How does a small protein grip a surface made largely of leucines, isoleucines and alanines, with charged and polar groups scattered around it? It has to cover the nonpolar patches with side chains of suitable shape while leaving the polar groups with partners or access to water. The target here is a DUF2780 domain-containing protein from Bacteroidota, and the binder is a helical minibinder of 86 residues. All structures and outcomes below come from a prediction model rather than from measurement, so real binding may differ.

Target sequence: MKKIILACLLIVGASTASNAQLGDLTKQASSLAGAAGFDVNKLTSGIMGKLTPGLALTALQQPKVTEAVSGFLGKKANILGLLKSDPAKYASQFGSLFNGLKGNLGGILGKDQMTKFLGMKPATNNPTNVLSNLFY

Starting binder: SKKEAKKAIIEYLKLYALQQFVSFAMDEAEEEYGEDFQFGDDDDDLFEKYFKRYLKKNGLDPNMTYDDYVKQVDANAKKLEKILNQ

The two are predicted to dock like this:
């Protein structure tokens, strides 16, 4: 089990940990400092590092996809507070934002690129996979 | 500062933990109702069904409310932050 997933289980109260596990968690949590605060610019750069080669984006597509990803993440940042207060509303608004992202990318990507993009969804919401920020 | 950075990491982990339930609920709904399903503002009963399922899957008290769950998340995050600051 990855240490970040263990930390989430500890926070939700589903697990206990030894002092050794907590020490290792400190190192793993520090490696995520760049993702702390949901930094739209850093997340966009990391995501584009995966999408550019994974979709074989052309030089003309790259700035357009960057703008679409950044715009989506900026809007997602505004609804993160709903996770505490109204998780059903978060799910509804996230779905609308993701449909908007798919619409924007559909105007930029070819058919095969769009199919590849949708296939890049991580199997689980995994904080060590930066693409989780697009799909969850 | 190191203290501020640790606090930001803890806040990120709290959000990620809360996203675990919402991600579970969205995946369950997609499985049951198809990939075109979207939660509406009036789907609180469906979310409550998925929350009870989530609690069971994670070995948590099945009678816990979502507010209780958020309070537990906050309390456990404070305990972890205290440990990391020592």

Initially, the binder's first helix lies across target Ile11, Leu83, Pro87 and Tyr136. Its third helix meets target Ile11, Val12 and Lys84, while a loop and the second helix cover target Pro87 to Ser92. Each candidate mutates the template, meaning the best binder so far, and is compared with it.

What does L13S+F47Y+Q72L do, with a mutation in each helix?

Result: The candidate is predicted to bind more weakly and is set aside. Binder Ser13 loses the leucine's contact with target Ala7, and binder Leu72 cannot make the glutamine's hydrogen bond to the target Val12 backbone. Binder Tyr47 covers target Pro87, Ala88 and Ala91 as phenylalanine does. The lost contacts are plausible causes, but no mutation is isolated.

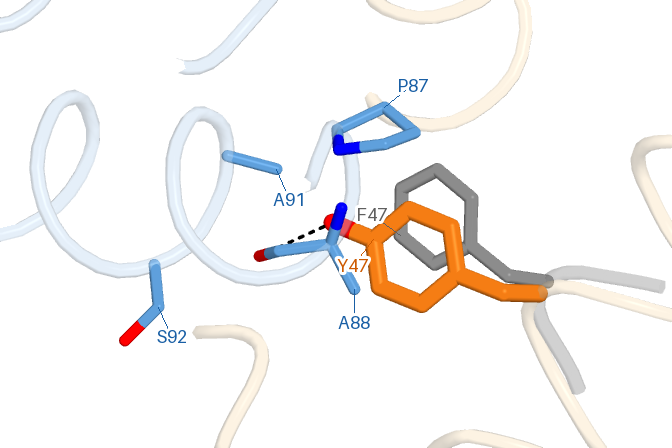
F47Y is shown near target Pro87, Ala88, Ala91 and Ser92, with the old side chain gray, the new one orange and target residues blue. In every panel, a dashed line is a polar contact in that particular model; a bond that most other predictions lack is treated as absent in the text.

How does K14M, in the first helix, fare?

Result: It is level by the score, so the template stays. Binder Lys14 sits near the like charge of target Lys84, whereas methionine only grazes that residue and target Ile11. Any repulsion between the lysines seems to cost little.

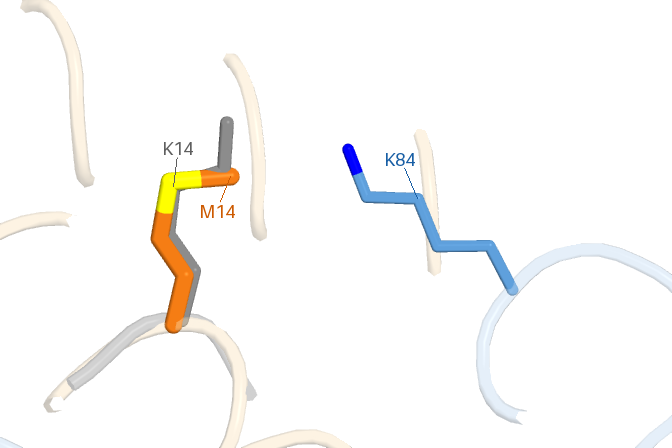
K14M is shown with target Lys84.

What happens with F47L in the second helix?

Result: This mutation is predicted to stabilize the complex and enters the template. Binder Leu47 rests on target Ala88 alone, giving up the ring's contacts with Pro87 and Ala91. Elsewhere, binder Leu15 gains target Phe38, and binder Asp27 gains a hydrogen bond to target Tyr136. The smaller side chain may let the binder settle better, though the local contacts do not explain the gain.

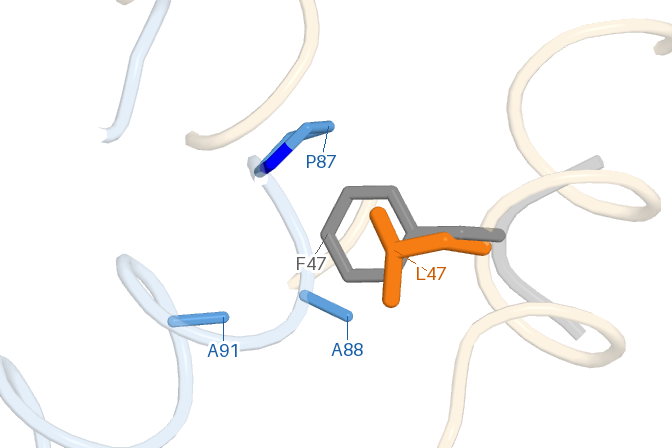
F47L is shown with target Pro87, Ala88 and Ala91.

What comes of L13F+L15Q+Q72L, spanning the first and third helices?

Result: Predicted binding is about the same, and the mutations are dropped. Binder Phe13 touches target Ile11 as leucine does. Binder Gln15 keeps target Leu80 but loses Phe38, and binder Leu72 forfeits the hydrogen bond to the target Val12 backbone. The binder also shifts position, which may offset these losses.

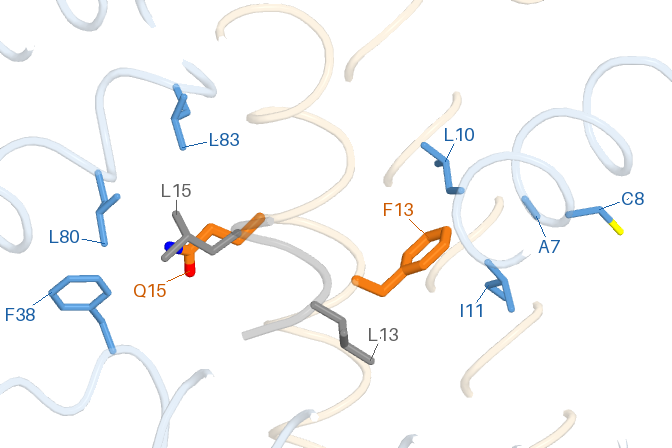
L13F and L15Q are shown among target Ala7, Cys8, Leu10, Ile11, Phe38, Leu80 and Leu83.

How does the third helix respond to A77L?

Result: The complex is predicted to be about as stable as before, and alanine stays. Binder Leu77 presses against target Ile11, which alanine only brushes, but neighboring binder Leu80 loses its own contact with that isoleucine. One nonpolar contact appears to replace another.

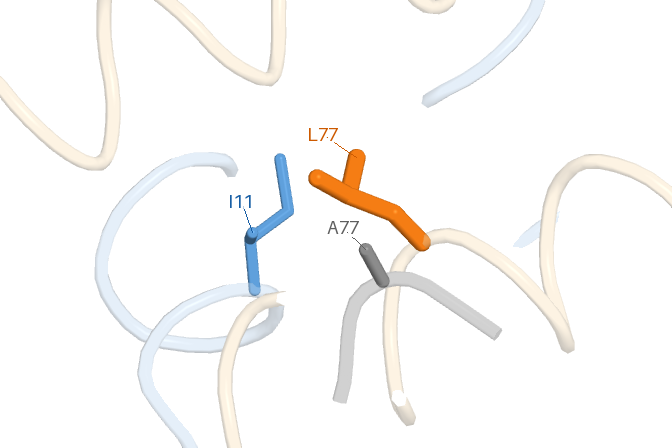
A77L is shown with target Ile11.

What is the effect of S23A in the first helix?

Result: The candidate is predicted to bind more tightly and becomes the template. Binder Ser23 hydrogen-bonds to target Asn125, and alanine gives up that bond while still fitting against target Asn125 and Tyr136. Alanine favors helices and has no hydroxyl to strip of water, which may outweigh the lost bond.

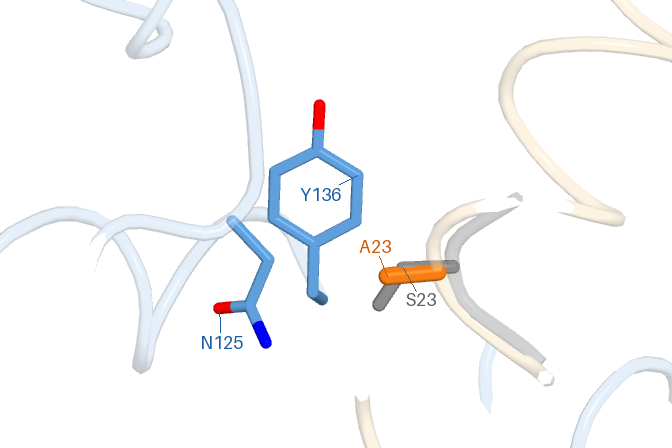
S23A is shown with target Asn125 and Tyr136.

What about M64K, in the loop before the third helix?

Result: It is neither superior nor inferior by the score and is not kept. Neither side chain has a lasting contact with the target, which probably explains the indifference to charge.

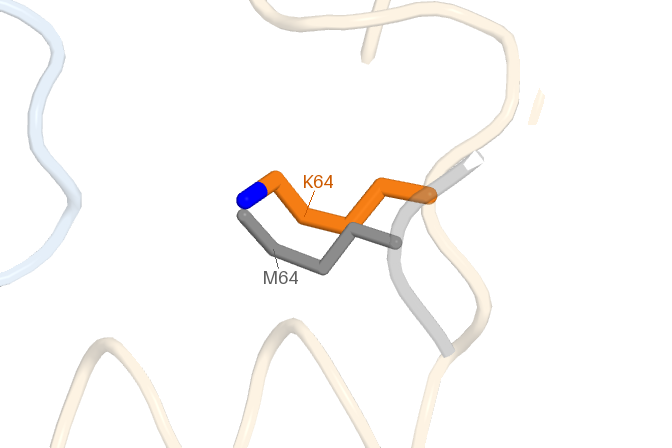
M64K is shown with no target residue close enough to draw.

Does D44E, in the second helix, change anything?

Result: Predicted binding hardly moves, so aspartate remains. Binder Glu44 is longer but still negative and still near target Asp86, leaving the electrostatics much as they were.

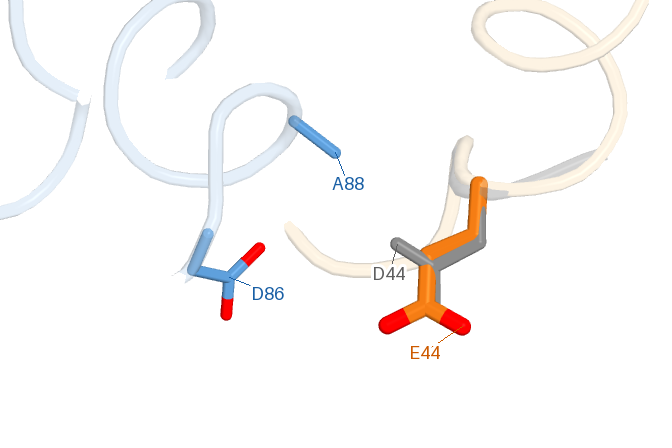
D44E is shown with target Asp86 and Ala88.

What does D43M do in the loop before the second helix?

Result: The candidate ties with the template by the score and is left behind. Either residue at binder position 43 merely skims target Ala88, so methionine apparently finds little surface to cover.

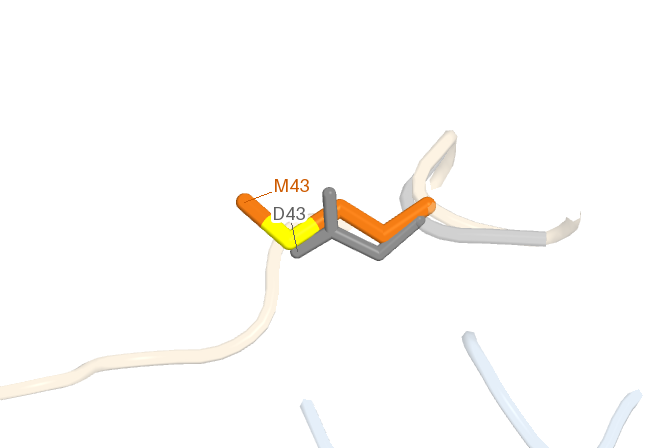
D43M is shown without target residues, as none lies close enough.

How does L15S+D27K+A77S, in the first and third helices, compare?

Result: The combination is predicted to destabilize the complex and is rejected. Binder Ser15 loses the leucine's packing with target Phe38 and Leu80. Binder Lys27 loses the aspartate's salt bridge to target Lys121 and hydrogen bond to target Tyr136, and its positive charge is a poor match for a lysine. Binder Ser77, like alanine, just grazes target Ile11. The first two mutations are the likelier causes, though neither is tested alone.

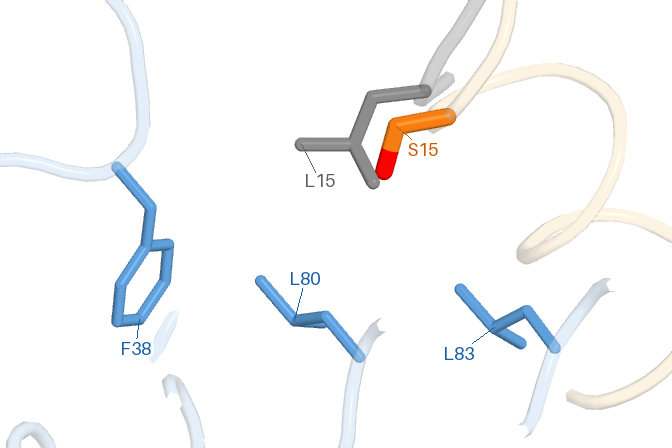
L15S is shown with target Phe38, Leu80 and Leu83.

What follows from L18I+F21Y+L47I in the first two helices?

Result: It is inferior by the score, and the template stands. Each position keeps its target partners: Leu83 and Lys84 for binder Ile18, Pro87 for binder Tyr21, and Ala88 for binder Ile47. However, binder Val22 loses target Ala91, and binder Met26 loses target Phe94. Isoleucine branches close to the backbone and may disturb the helices' fit, but the tyrosine could also contribute.

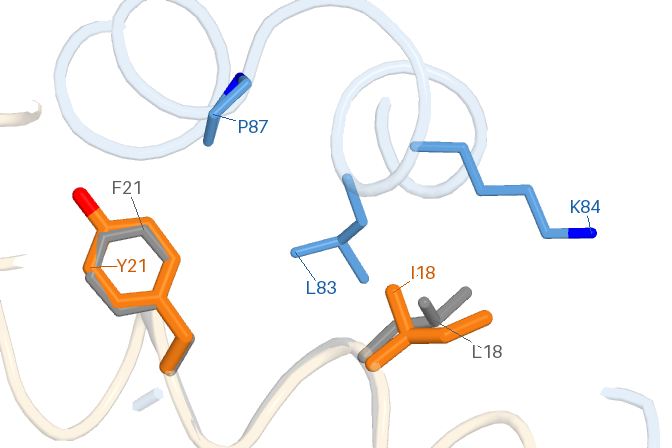
L18I and F21Y are shown with target Leu83, Lys84 and Pro87.

Where does M26N+L60V+L80M, affecting two helices and a loop, lead?

Result: Weaker binding is predicted, so none of these mutations is retained. Binder Asn26 no longer reaches target Phe94 and Tyr136, aromatic rings that suit a long, flexible methionine. Binder Val60 loses target Gly13. Binder Met80 keeps target Leu22 but trades Ile11 and Leu25 for Leu10. Poorer nonpolar coverage is a reasonable explanation, shared in unknown proportions.

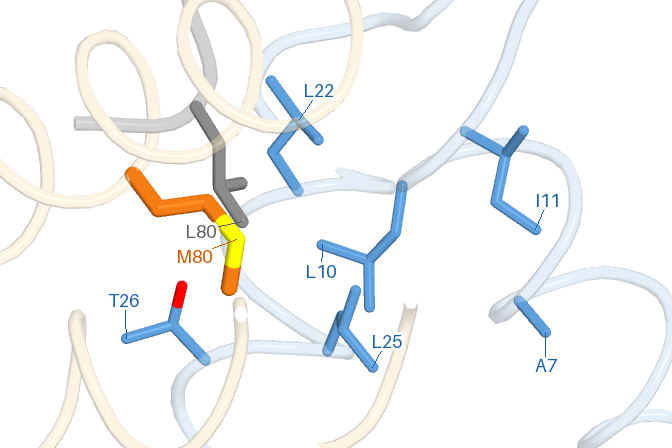
L80M is shown among target Ala7, Leu10, Ile11, Leu22, Leu25 and Thr26.

What does D43E make of the loop before the second helix?

Result: No real change in stability is predicted, and the template is unaltered. Binder Glu43 has only glancing contact with target Ala88, like aspartate and methionine, suggesting a tolerant position.

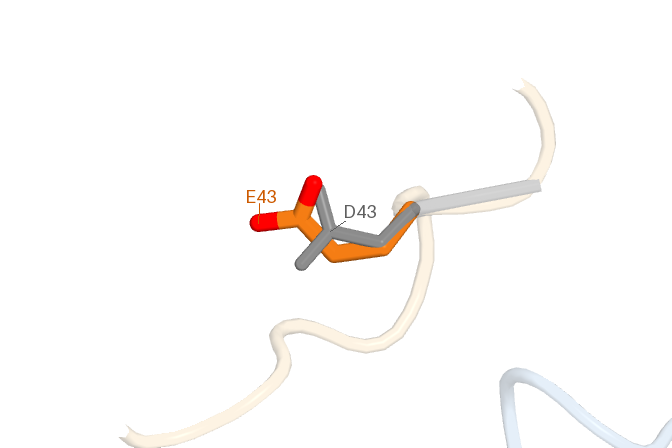
D43E is shown with no target residue near enough to include.

And what of F39Q, in the same loop?

Result: The candidate is predicted to bind far more weakly and is discarded. Binder Phe39 lies against target Ala91 and Ser92 and hydrogen-bonds to Ser92 through its backbone, whereas glutamine holds no steady contact. Binder Gly40 picks up a backbone bond to that serine, but binder Asp41 loses its own hydrogen bond there. Since this is a single mutation, the ring very likely anchors the loop.

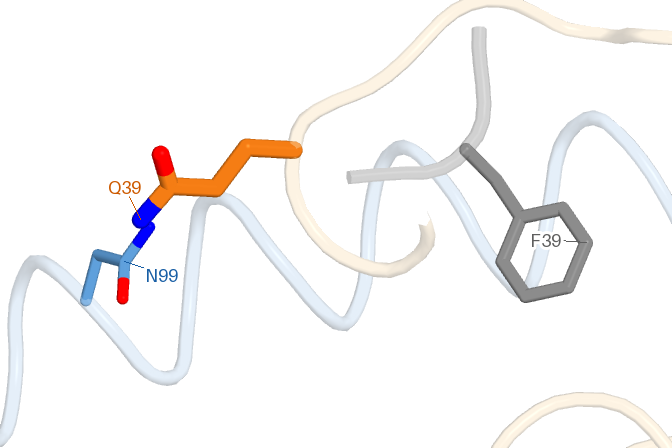
F39Q is shown with target Asn99, the old binder laid onto the new pose.

How does A8M+D27N+D41E, in the first helix and the following loop, turn out?

Result: It is superior by the score, and all three mutations join the template. Binder Met8 lies against target Ala36, which alanine scarcely reaches. Binder Asn27 exchanges the salt bridge with target Lys121 for a hydrogen bond, keeps target Tyr136 and adds a bond to the target Ala123 backbone. An amide can both donate and accept hydrogen bonds, which may suit this loop. Binder Glu41 leaves target Ser92 to lie along Lys89 and hydrogen-bond to Gln93. The credit cannot be divided among them.

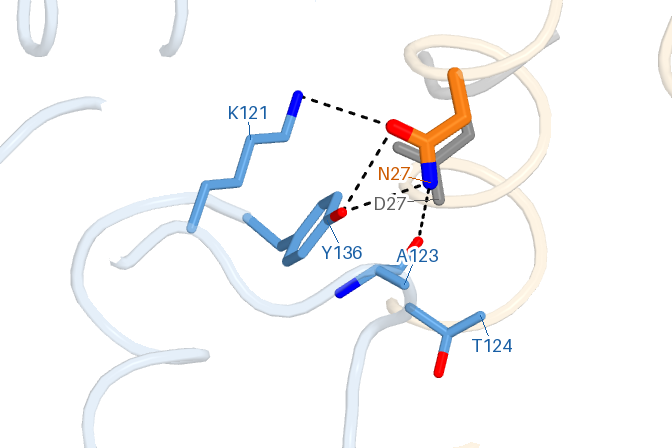
D27N is shown with target Lys121, Ala123, Thr124 and Tyr136.

What does D44N bring to the second helix?

Result: Predicted binding is essentially unchanged, and the template is kept. Binder Asn44 removes the like-charge pairing with target Asp86 but touches that residue only lightly. With aspartate, glutamate and asparagine faring alike, the repulsion seems minor.

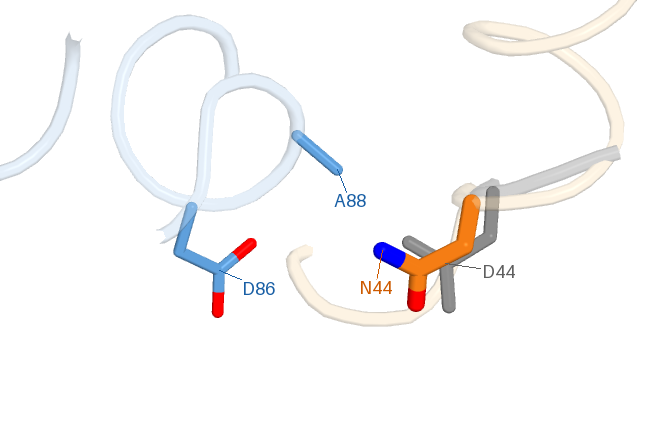
D44N is shown with target Asp86 and Ala88.

The best design overall carries A8M+S23A+D27N+D41E+F47L. It is far superior to the starting binder by the score, and its interface is predicted with confidence.

Final binder: SKKEAKKMIIEYLKLYALQQFVAFAMNEAEEEYGEDFQFGEDDDDLLEKYFKRYLKKNGLDPNMTYDDYVKQVDANAKKLEKILNQ

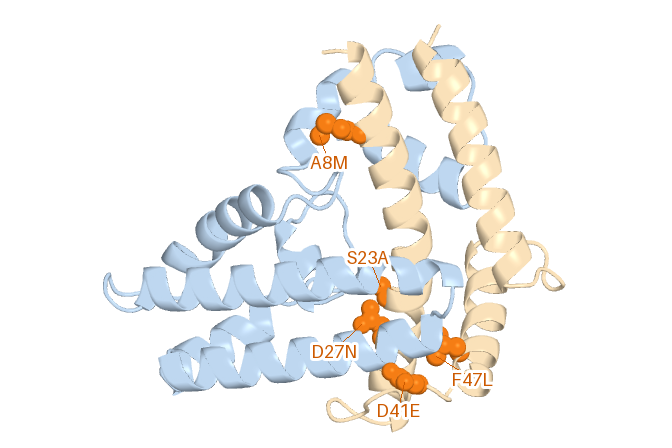
The whole final complex is shown with the target pale blue, the binder pale orange and side chains that differ from the start as orange spheres.

What, then, does this target want? The predictions most clearly favor binder Phe39 against target Ala91 and Ser92, along with leucine over phenylalanine at binder position 47 and alanine over serine at 23. With support only from combined mutations, they also favor nonpolar Met8, Leu18, Met26 and Leu80 in the binder, and hydrogen-bonding Asn27 and Glu41 facing target Lys121 and Gln93. Never mutated, binder Val22, Tyr66 and Asp74 hold the target's Leu83 to Ala91 stretch, while binder Val73 and Asn76 meet target Ile11 and binder Glu30 pairs with target Lys121.

The predictions argue most strongly against replacing the ring at binder position 39 with glutamine. More tentatively, they disfavor small polar residues at binder positions 13, 15 and 26, and a positive charge at 27. The mutations tried singly at binder positions 14, 43, 44, 64 and 77 bring no predicted gain.